# A nanobody against SlyD, one side chain at a time

A glutamate on one strand of SlyD stood out in this binding site: our starting nanobody met it with salt bridges from framework arginines and a hydrogen bond from the CDR2 backbone. The target was this FKBP-type peptidyl-prolyl cis-trans isomerase from Prevotellaceae, and the binder was a 118-residue VHH. Every structure and outcome here was predicted by a model, not measured in an experiment.

Target sequence: MDKNTHKLIVVSYELYSVENGEEIFVEKTDEQKPLQFYTGCDMALPAFEKAVKELNTDSEFDFNLSPEEAYGEFNPESVLDLDKTIFSHQGVFDEANVFVDAMLPLQNEKGDRFIGRVLEISDDKVKIDLNHPMAGKTLHFKGRIMENREATEEEVNDFLESMRSHHCGGGCHGGCGGGDSQGNCGCGNNDEGCGCGSGCHS

Starting nanobody: QVQLQESGGGLVQPGGSLRLSCIASGRTFSGYIFGWFRQVPGKERTFVSGIYMFPAKTYYVNSVKGRFTISRDRAKNTVYLQMNSLKPEDTAVYYCAAIYNDEGLAYWGQGTQVTVSS

The predicted pose of the binder on its target:
Amino acid sequence: MDKNTHKLIVVSYELYSVENGEEIFVEKTDEQKPLQFYTGCDMALPAFEKAVKELNTDSEFDFNLSPEEAYGEFNPESVLDLDKTIFSHQGVFDEANVFVDAMLPLQNEKGDRFIGRVLEISDDKVKIDLNHPMAGKTLHFKGRIMENREATEEEVNDFLESMRSHHCGGGCHGGCGGGDSQGNCGCGNNDEGCGCGSGCHS
Amino acid sequence: QVQLQESGGGLVQPGGSLRLSCIASGRTFSGYIFGWFRQVPGKERTFVSGIYMFPAKTYYVNSVKGRFTISRDRAKNTVYLQMNSLKPEDTAVYYCAAIYNDEGLAYWGQGTQVTVSS
């Protein structure tokens, strides 16, 4: 198998997180909507892809991924205790938008951008978590390979093409809203260059 | 490197429905958080709904719970927002975002207008 060979993998699975020796249900695939991906296209968790890509069609699997193999260790420094005044306008806290489980865009002094989830709101602080919800957790996958076959080059190319904007030659002009601020490009999305990044043709 | 294209906005009467789509291209979405945000002129973008592609953990602002449903199609690298029972206060430009906290990266779509009026 050379480096240009991809496989089509179709799997059904149940996923549990393992926390303090207990398994907690996270998700399962719908019977009519299995997980389908092409290998080497960054479409699935890399360690999951590695674990299943050599299993034959109709094989069952049952394996764990460590936090390091999955979403990494929980990082306590990624839990922020921010002053409530940051979320206030003229001394009035923004209760409509800042509540437990809200997802808030944040930016540091360097211009790096994050989305944080509100964990707690106290009298003077808002506690915000930047960790992935599965950070620090062992993931237990149980499931079945429904299909594992070599994918044709045409098939993979068609998929990659479908993932990019159909505006290859002229795709920049309507898509530049907000492009020079906060991480958007100077053109809108959907231009050919963006669709031609890693995993795309052009 | 991630490009996002929203679609599905439009004009609708109160009580009506719209379905927004956000197609992502460029880098694939392992580890990214997808969110829908909305912006009324003169105000900051605010959270509406979010989803992790893997696992499919979902979040909603309280004002849309029960009316809006976020979903994803991993094969198409697409996130949807089904908006039912629309109200005039839902009128805004809706933005799709893809955010990767580990690197401080955020990508935003161009936005799609949703207008709810009689």

Numbering runs sequentially along each chain, not by an antibody scheme. A script chose the mutations, all in the nanobody, and each mutant was built on and compared with the current lead, the best design up to that point.

## Across the three binding loops

The first mutant combined Arg27 to Ser in CDR1, Lys57 to Ile in CDR2 and Leu105 to Phe in CDR3, which left predicted binding about as it was. Ile57 kept the lysine's contact with target Pro133 and reached Met134, a suitably hydrophobic neighbor. Ser27 only grazed the target, while Phe105 lost a backbone hydrogen bond to target Arg113. Gains and losses may have cancelled, and the starting design stayed.

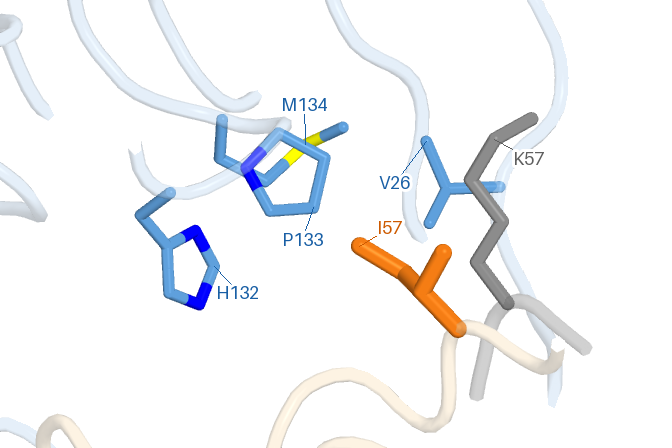
Lys57 to Ile near target Val26, His132, Pro133 and Met134, with the old side chain gray, the new one orange and target residues blue. Dashes in these pictures mark polar contacts in a single prediction; the text counts only contacts that most of the models share.

Next came Ile33 to Phe in CDR1, and binding rose, according to the model. The isoleucine had rested on target Ile115; the phenylalanine covered both Ile115 and Met103. A broad ring probably suited this greasy patch better, even though the pose shifted and nanobody Phe37 left Ile115. This mutant became the current lead.

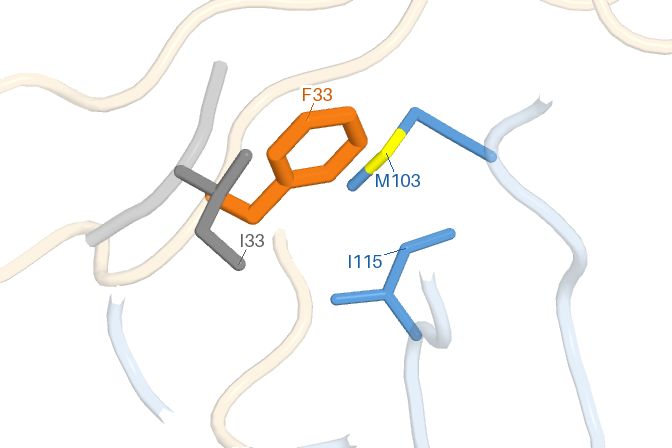
Ile33 to Phe beside target Met103 and Ile115.

## The CDR1 edge

The predicted effect of Phe29 to Leu was neutral. The ring had lain against target Asp42, whereas leucine found no lasting partner, so that contact seemed dispensable. The lead was unchanged.

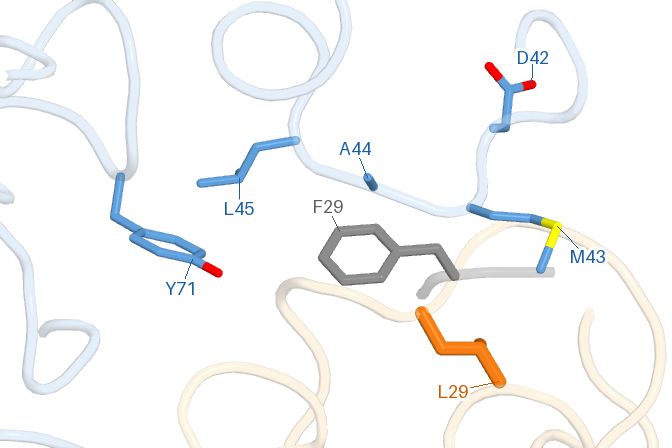
Phe29 to Leu near target Asp42, Met43, Ala44, Leu45 and Tyr71.

Combining Thr28 to Gly, Phe29 to Leu and Leu105 to Val was also neutral for modelled binding. Glycine gave up the threonine's hydrogen bond to the target's Asp42 backbone and its contact with Phe159, and Leu29 again had no steady partner. Val105 preserved the backbone bond to target Arg113. This edge of CDR1 looked forgiving, but none of these mutations was kept.

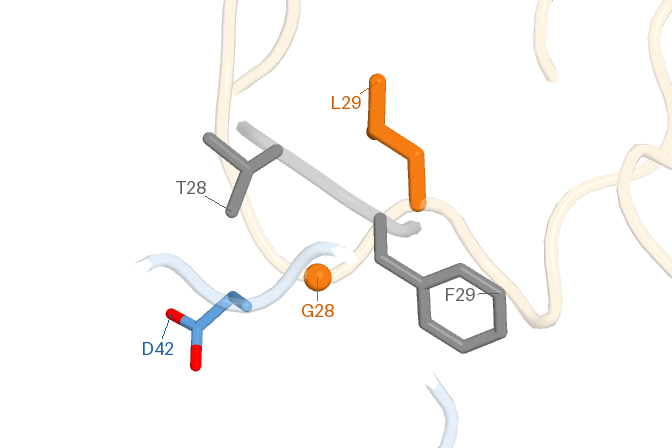
Thr28 to Gly and Phe29 to Leu near target Asp42, with the old binder laid onto the new pose.

## Around the target's Met103 and Ile115

For the Tyr59 to Gln mutant, in CDR2, predicted binding strength shrank. The tyrosine had packed against target Met103 and Arg117; glutamine merely brushed them and Asp101. An aromatic face can lie along both methionine and arginine, and the flexible amide was probably a poor substitute. Tyr59 stayed.

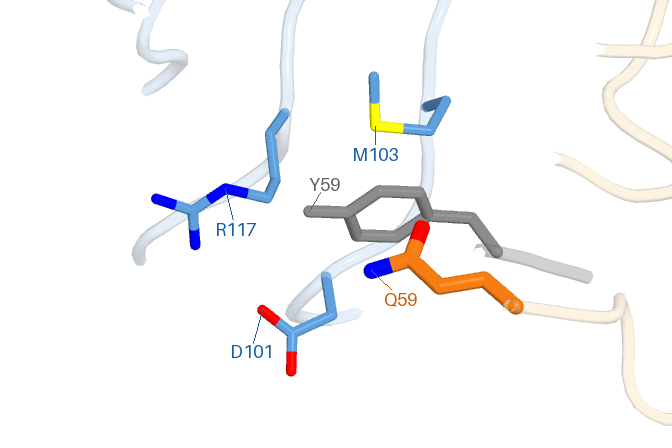
Tyr59 to Gln beside target Asp101, Met103 and Arg117.

Together, Tyr32 to Asn in CDR1, Tyr59 to Phe and Ile99 to Val in CDR3 weakened computed binding. Phe59 kept target Arg117 but traded Met103 for Asp101, and the shorter Val99 held Ile115 but lost Phe114. Position 32 had no steady contact either way. Nanobody Asn101 also let go of target Phe114 and Ile115, and nanobody Arg45 approached the like-charged Arg113. No single mutation could be blamed, and all were dropped.

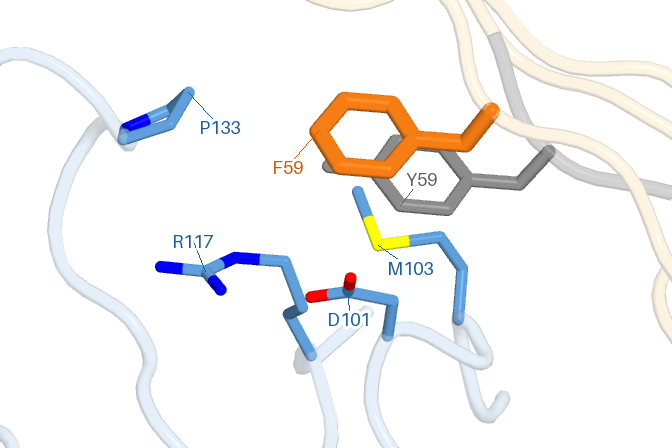
Tyr59 to Phe among target Asp101, Met103, Arg117 and Pro133.

With Leu105 to Met, modelled binding held steady. The backbone bond to target Arg113 faded to a glancing contact, and nanobody Asn101 stopped packing against target Ile115. Those losses apparently cost little, and the lead stood.

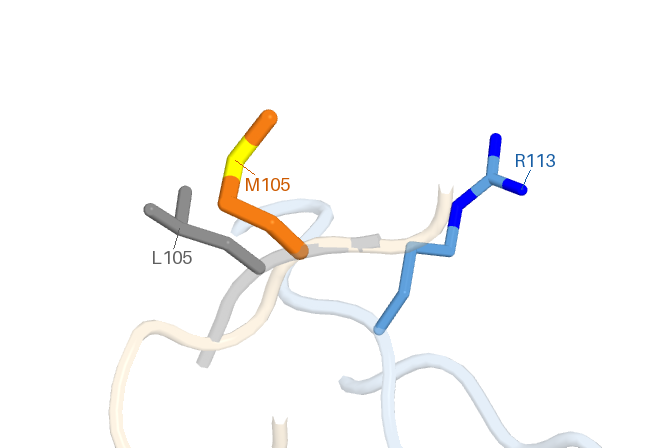
Leu105 to Met beside target Arg113.

The effect of Tyr32 to Met, judged against the current lead, was a reduction in predicted binding. Methionine actually reached target His132, where tyrosine had made no steady contact. But nanobody Asn101 lost its packing on target Phe114 and Ile115 and its hydrogen bond to the Leu130 backbone. Asn101 had also suffered in the mutant carrying Asn32, so the ring may have braced CDR3. Tyr32 was retained.

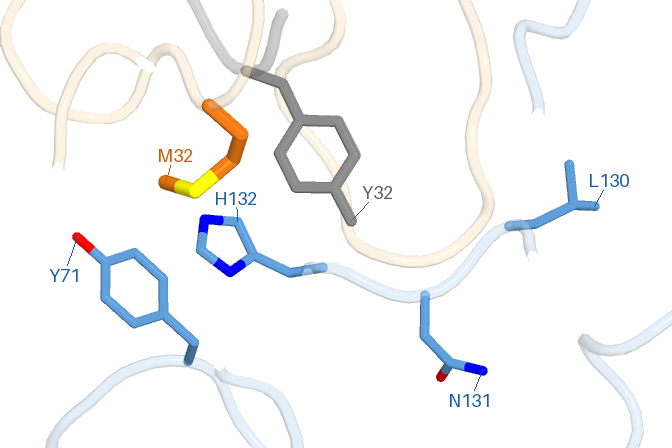
Tyr32 to Met near target Tyr71, Leu130, Asn131 and His132.

## The CDR2 tip and neighboring CDR1

The combination of Phe54 to Asn, Lys57 to Ile and Leu105 to Val was favorable for predicted binding. Phe54, in CDR2, had nestled among target Tyr13, Leu15, Glu27, Tyr71 and Phe141, with a backbone hydrogen bond to His132. Asn54 surrendered that packing but made backbone bonds to both Tyr71 and His132. Ile57 settled on target Pro133 and Met134, where the lead's lysine had no steady hold, and Val105 kept its bond to Arg113.

As the pose shifted, nanobody Asp73 gained a salt bridge to target Lys33, and nanobody Trp108 met target Pro105. The loop may have seated better, but no mutant isolated the cause. All three mutations went forward in the new lead.

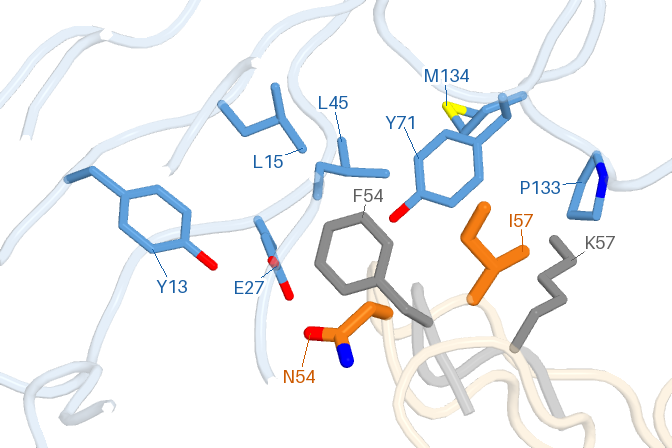
Phe54 to Asn and Lys57 to Ile among target Tyr13, Leu15, Glu27, Leu45, Tyr71, Pro133 and Met134.

For Gly31 to Asn, in CDR1, the expected strength of binding persisted. Neither residue held the target, and losing the contact between nanobody Trp108 and target Pro105 made no evident difference. Glycine stayed.

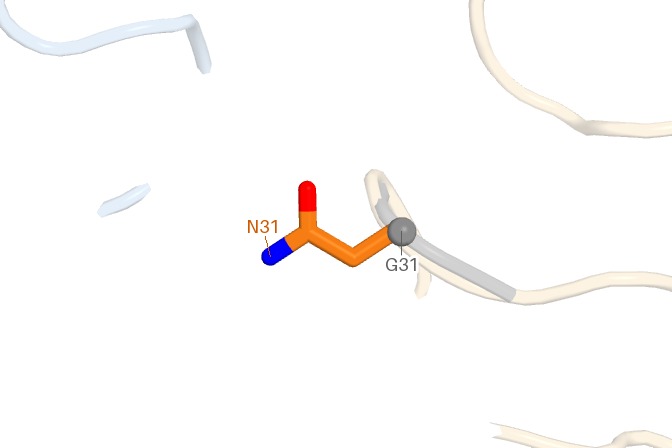
Gly31 to Asn, with no target residue close enough to be drawn.

Thr28 to Ser, Ser30 to Ile and Tyr32 to Phe together left computed binding much as it was. Ser28 hydrogen-bonded to the target's Asp42 backbone, which threonine had only skimmed in this lead. Ile30 turned a faint touch on target Met43 into packing against Met43, Ala44 and Leu45. Phe32 still made no steady contact, but kept the ring, consistent with a bracing role. The lead did not change.

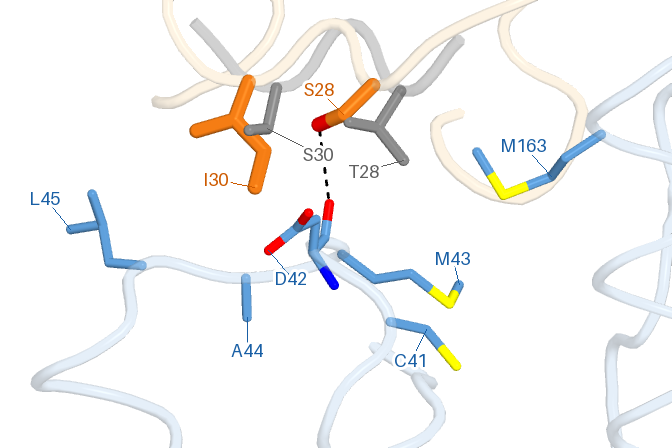
Ser30 to Ile and Thr28 to Ser near target Cys41, Asp42, Met43, Ala44, Leu45 and Met163.

## The target's His132 and Pro133

We then saw Tyr52 to Ala, in CDR2, and predicted binding dropped sharply. The tyrosine had lain against target His132 and Pro133, both good partners for an aromatic ring; alanine scarcely reached His132. Nanobody Asn54 lost its bond to His132, and Pro55 slipped off target Val26 and Met134. The ring probably positioned the whole loop, and it was kept.

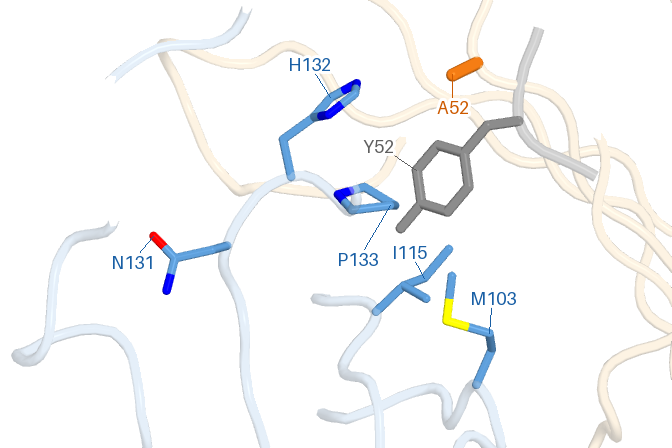
Tyr52 to Ala near target Met103, Ile115, Asn131, His132 and Pro133.

The joint effect of Thr28 to Ala, Tyr52 to Gly and Tyr59 to Arg was a large reduction in modelled binding. No reliable pose emerged, so the new contacts could not be read. Removing both tyrosines was a plausible cause, since replacing each alone had hurt. The mutant was discarded.

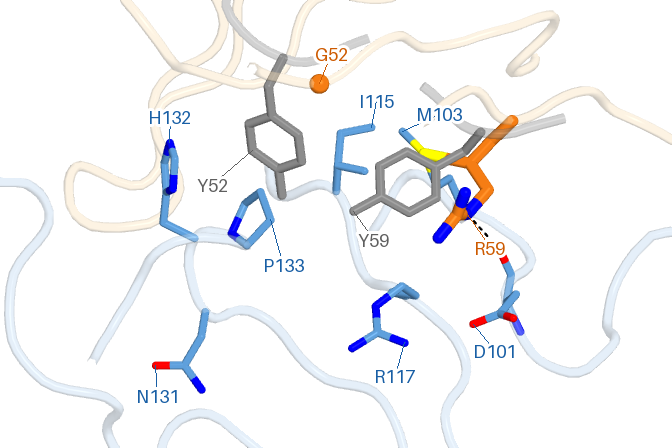
Tyr59 to Arg and Tyr52 to Gly, with target Asp101, Met103, Ile115, Arg117, Asn131, His132 and Pro133.

Gly26 to Glu, Ser30 to Arg and Tyr52 to Ser were, as a set, strongly unfavorable in the prediction. Neither new charge in CDR1 found a steady partner, and Ser52 only brushed target Pro133. Fresh contacts from nanobody Arg27 and Phe29 did not compensate. The missing ring was again the likeliest explanation, though not isolated here, and the lead stood.

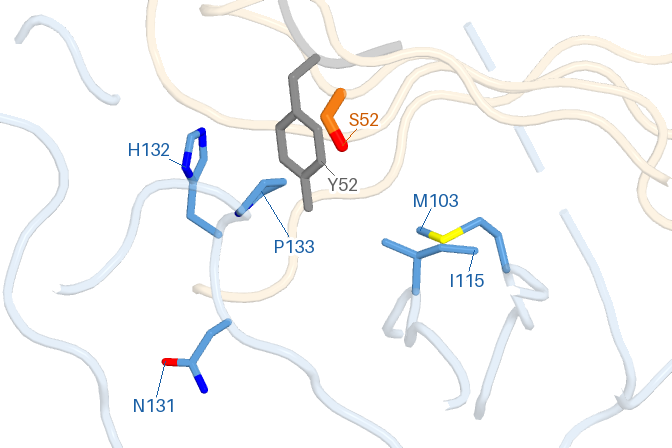
Tyr52 to Ser near target Met103, Ile115, Asn131, His132 and Pro133.

## Along the flanks of the site

For Ser30 to Ile alone, predicted binding strength stayed about level. Isoleucine again covered target Met43, Ala44 and Leu45, which serine had hardly reached, while nanobody Trp108 left target Pro105. Extra hydrophobic contact at this edge brought no evident net gain, so serine remained.

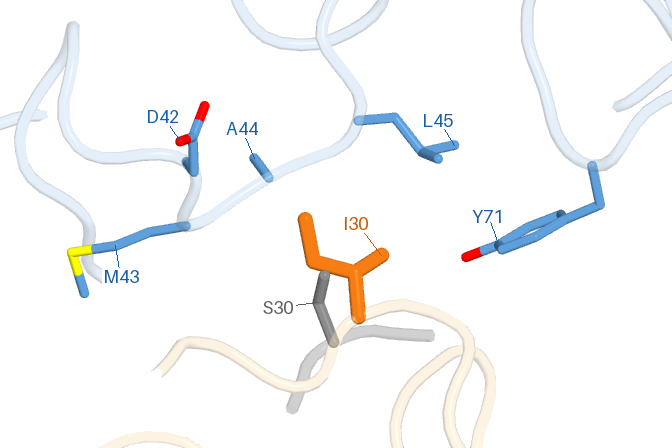
Ser30 to Ile beside target Asp42, Met43, Ala44, Leu45 and Tyr71.

Gly104 to Pro, in CDR3, greatly weakened computed binding. The glycine had formed a backbone-to-backbone hydrogen bond with target Arg113; proline lost it and leaned on Phe114 instead. Proline has no amide hydrogen and restricts the backbone, so it probably distorted the loop. Nanobody Ile99 lost target Phe114, and nanobody Tyr59 lost target Met103. Glycine was kept.

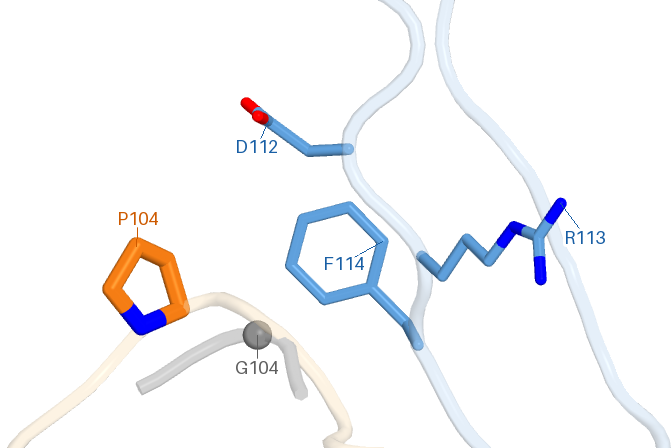
Gly104 to Pro beside target Asp112, Arg113 and Phe114.

With Gly31 to Leu, Ala56 to Gly and Tyr100 to Asn, binding held steady in the model. Leu31 newly grazed target Tyr71, and position 100, in CDR3, remained only marginally in touch with target Arg113. Gly56 preserved the alanine's hydrogen bond to target Glu27, as a backbone bond would allow. None was adopted.

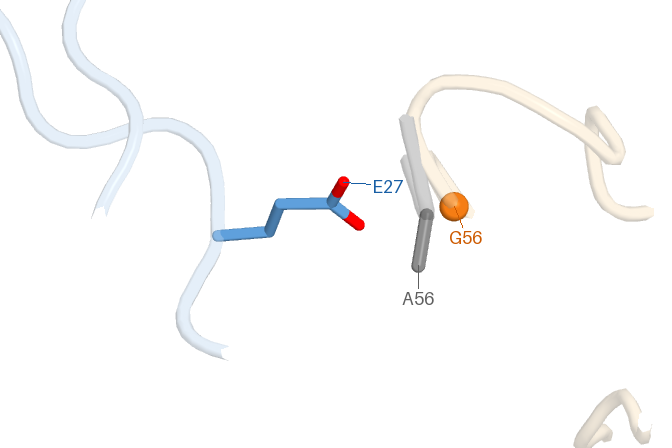
Ala56 to Gly beside target Glu27.

## The whole interface

The best design carried Ile33 to Phe, Phe54 to Asn, Lys57 to Ile and Leu105 to Val. It was predicted to bind far better than the start, with a confidently modelled interface.

Final nanobody: QVQLQESGGGLVQPGGSLRLSCIASGRTFSGYFFGWFRQVPGKERTFVSGIYMNPAITYYVNSVKGRFTISRDRAKNTVYLQMNSLKPEDTAVYYCAAIYNDEGVAYWGQGTQVTVSS

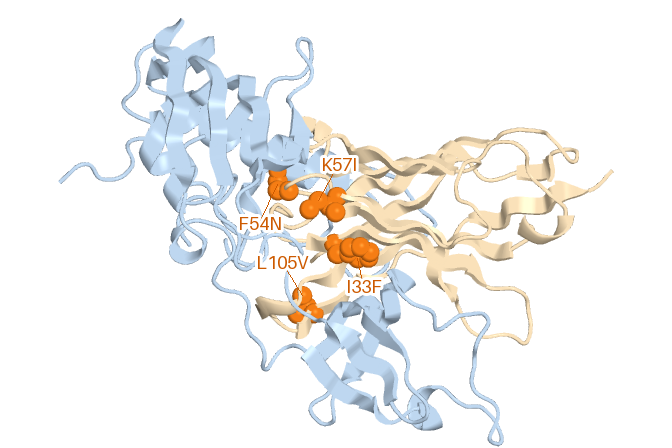
The final complex, with the target pale blue, the binder pale orange and the side chains that differ from the start as orange spheres.

So what did this target want? The predictions favored aromatic rings on the nanobody: Phe33 over target Met103 and Ile115, Tyr52 against His132 and Pro133, and Tyr59 along Met103 and Arg117. A ring at position 32 also seemed useful, probably as internal support. Polar Asn54, hydrophobic Ile57 and Val105 were favored as a set.

In CDR3, the model favored Gly104 and its backbone bond to target Arg113, with Ile99 and Asn101 against target Phe114 and Ile115. Nanobody Arg72 and Arg74 paired with target Glu27, though their importance was never tested by mutation.

The predictions argued against small residues at 52, glutamine at 59, methionine at 32 and proline at 104. Changes at nanobody positions 28 to 31 offered little, even when they added contacts.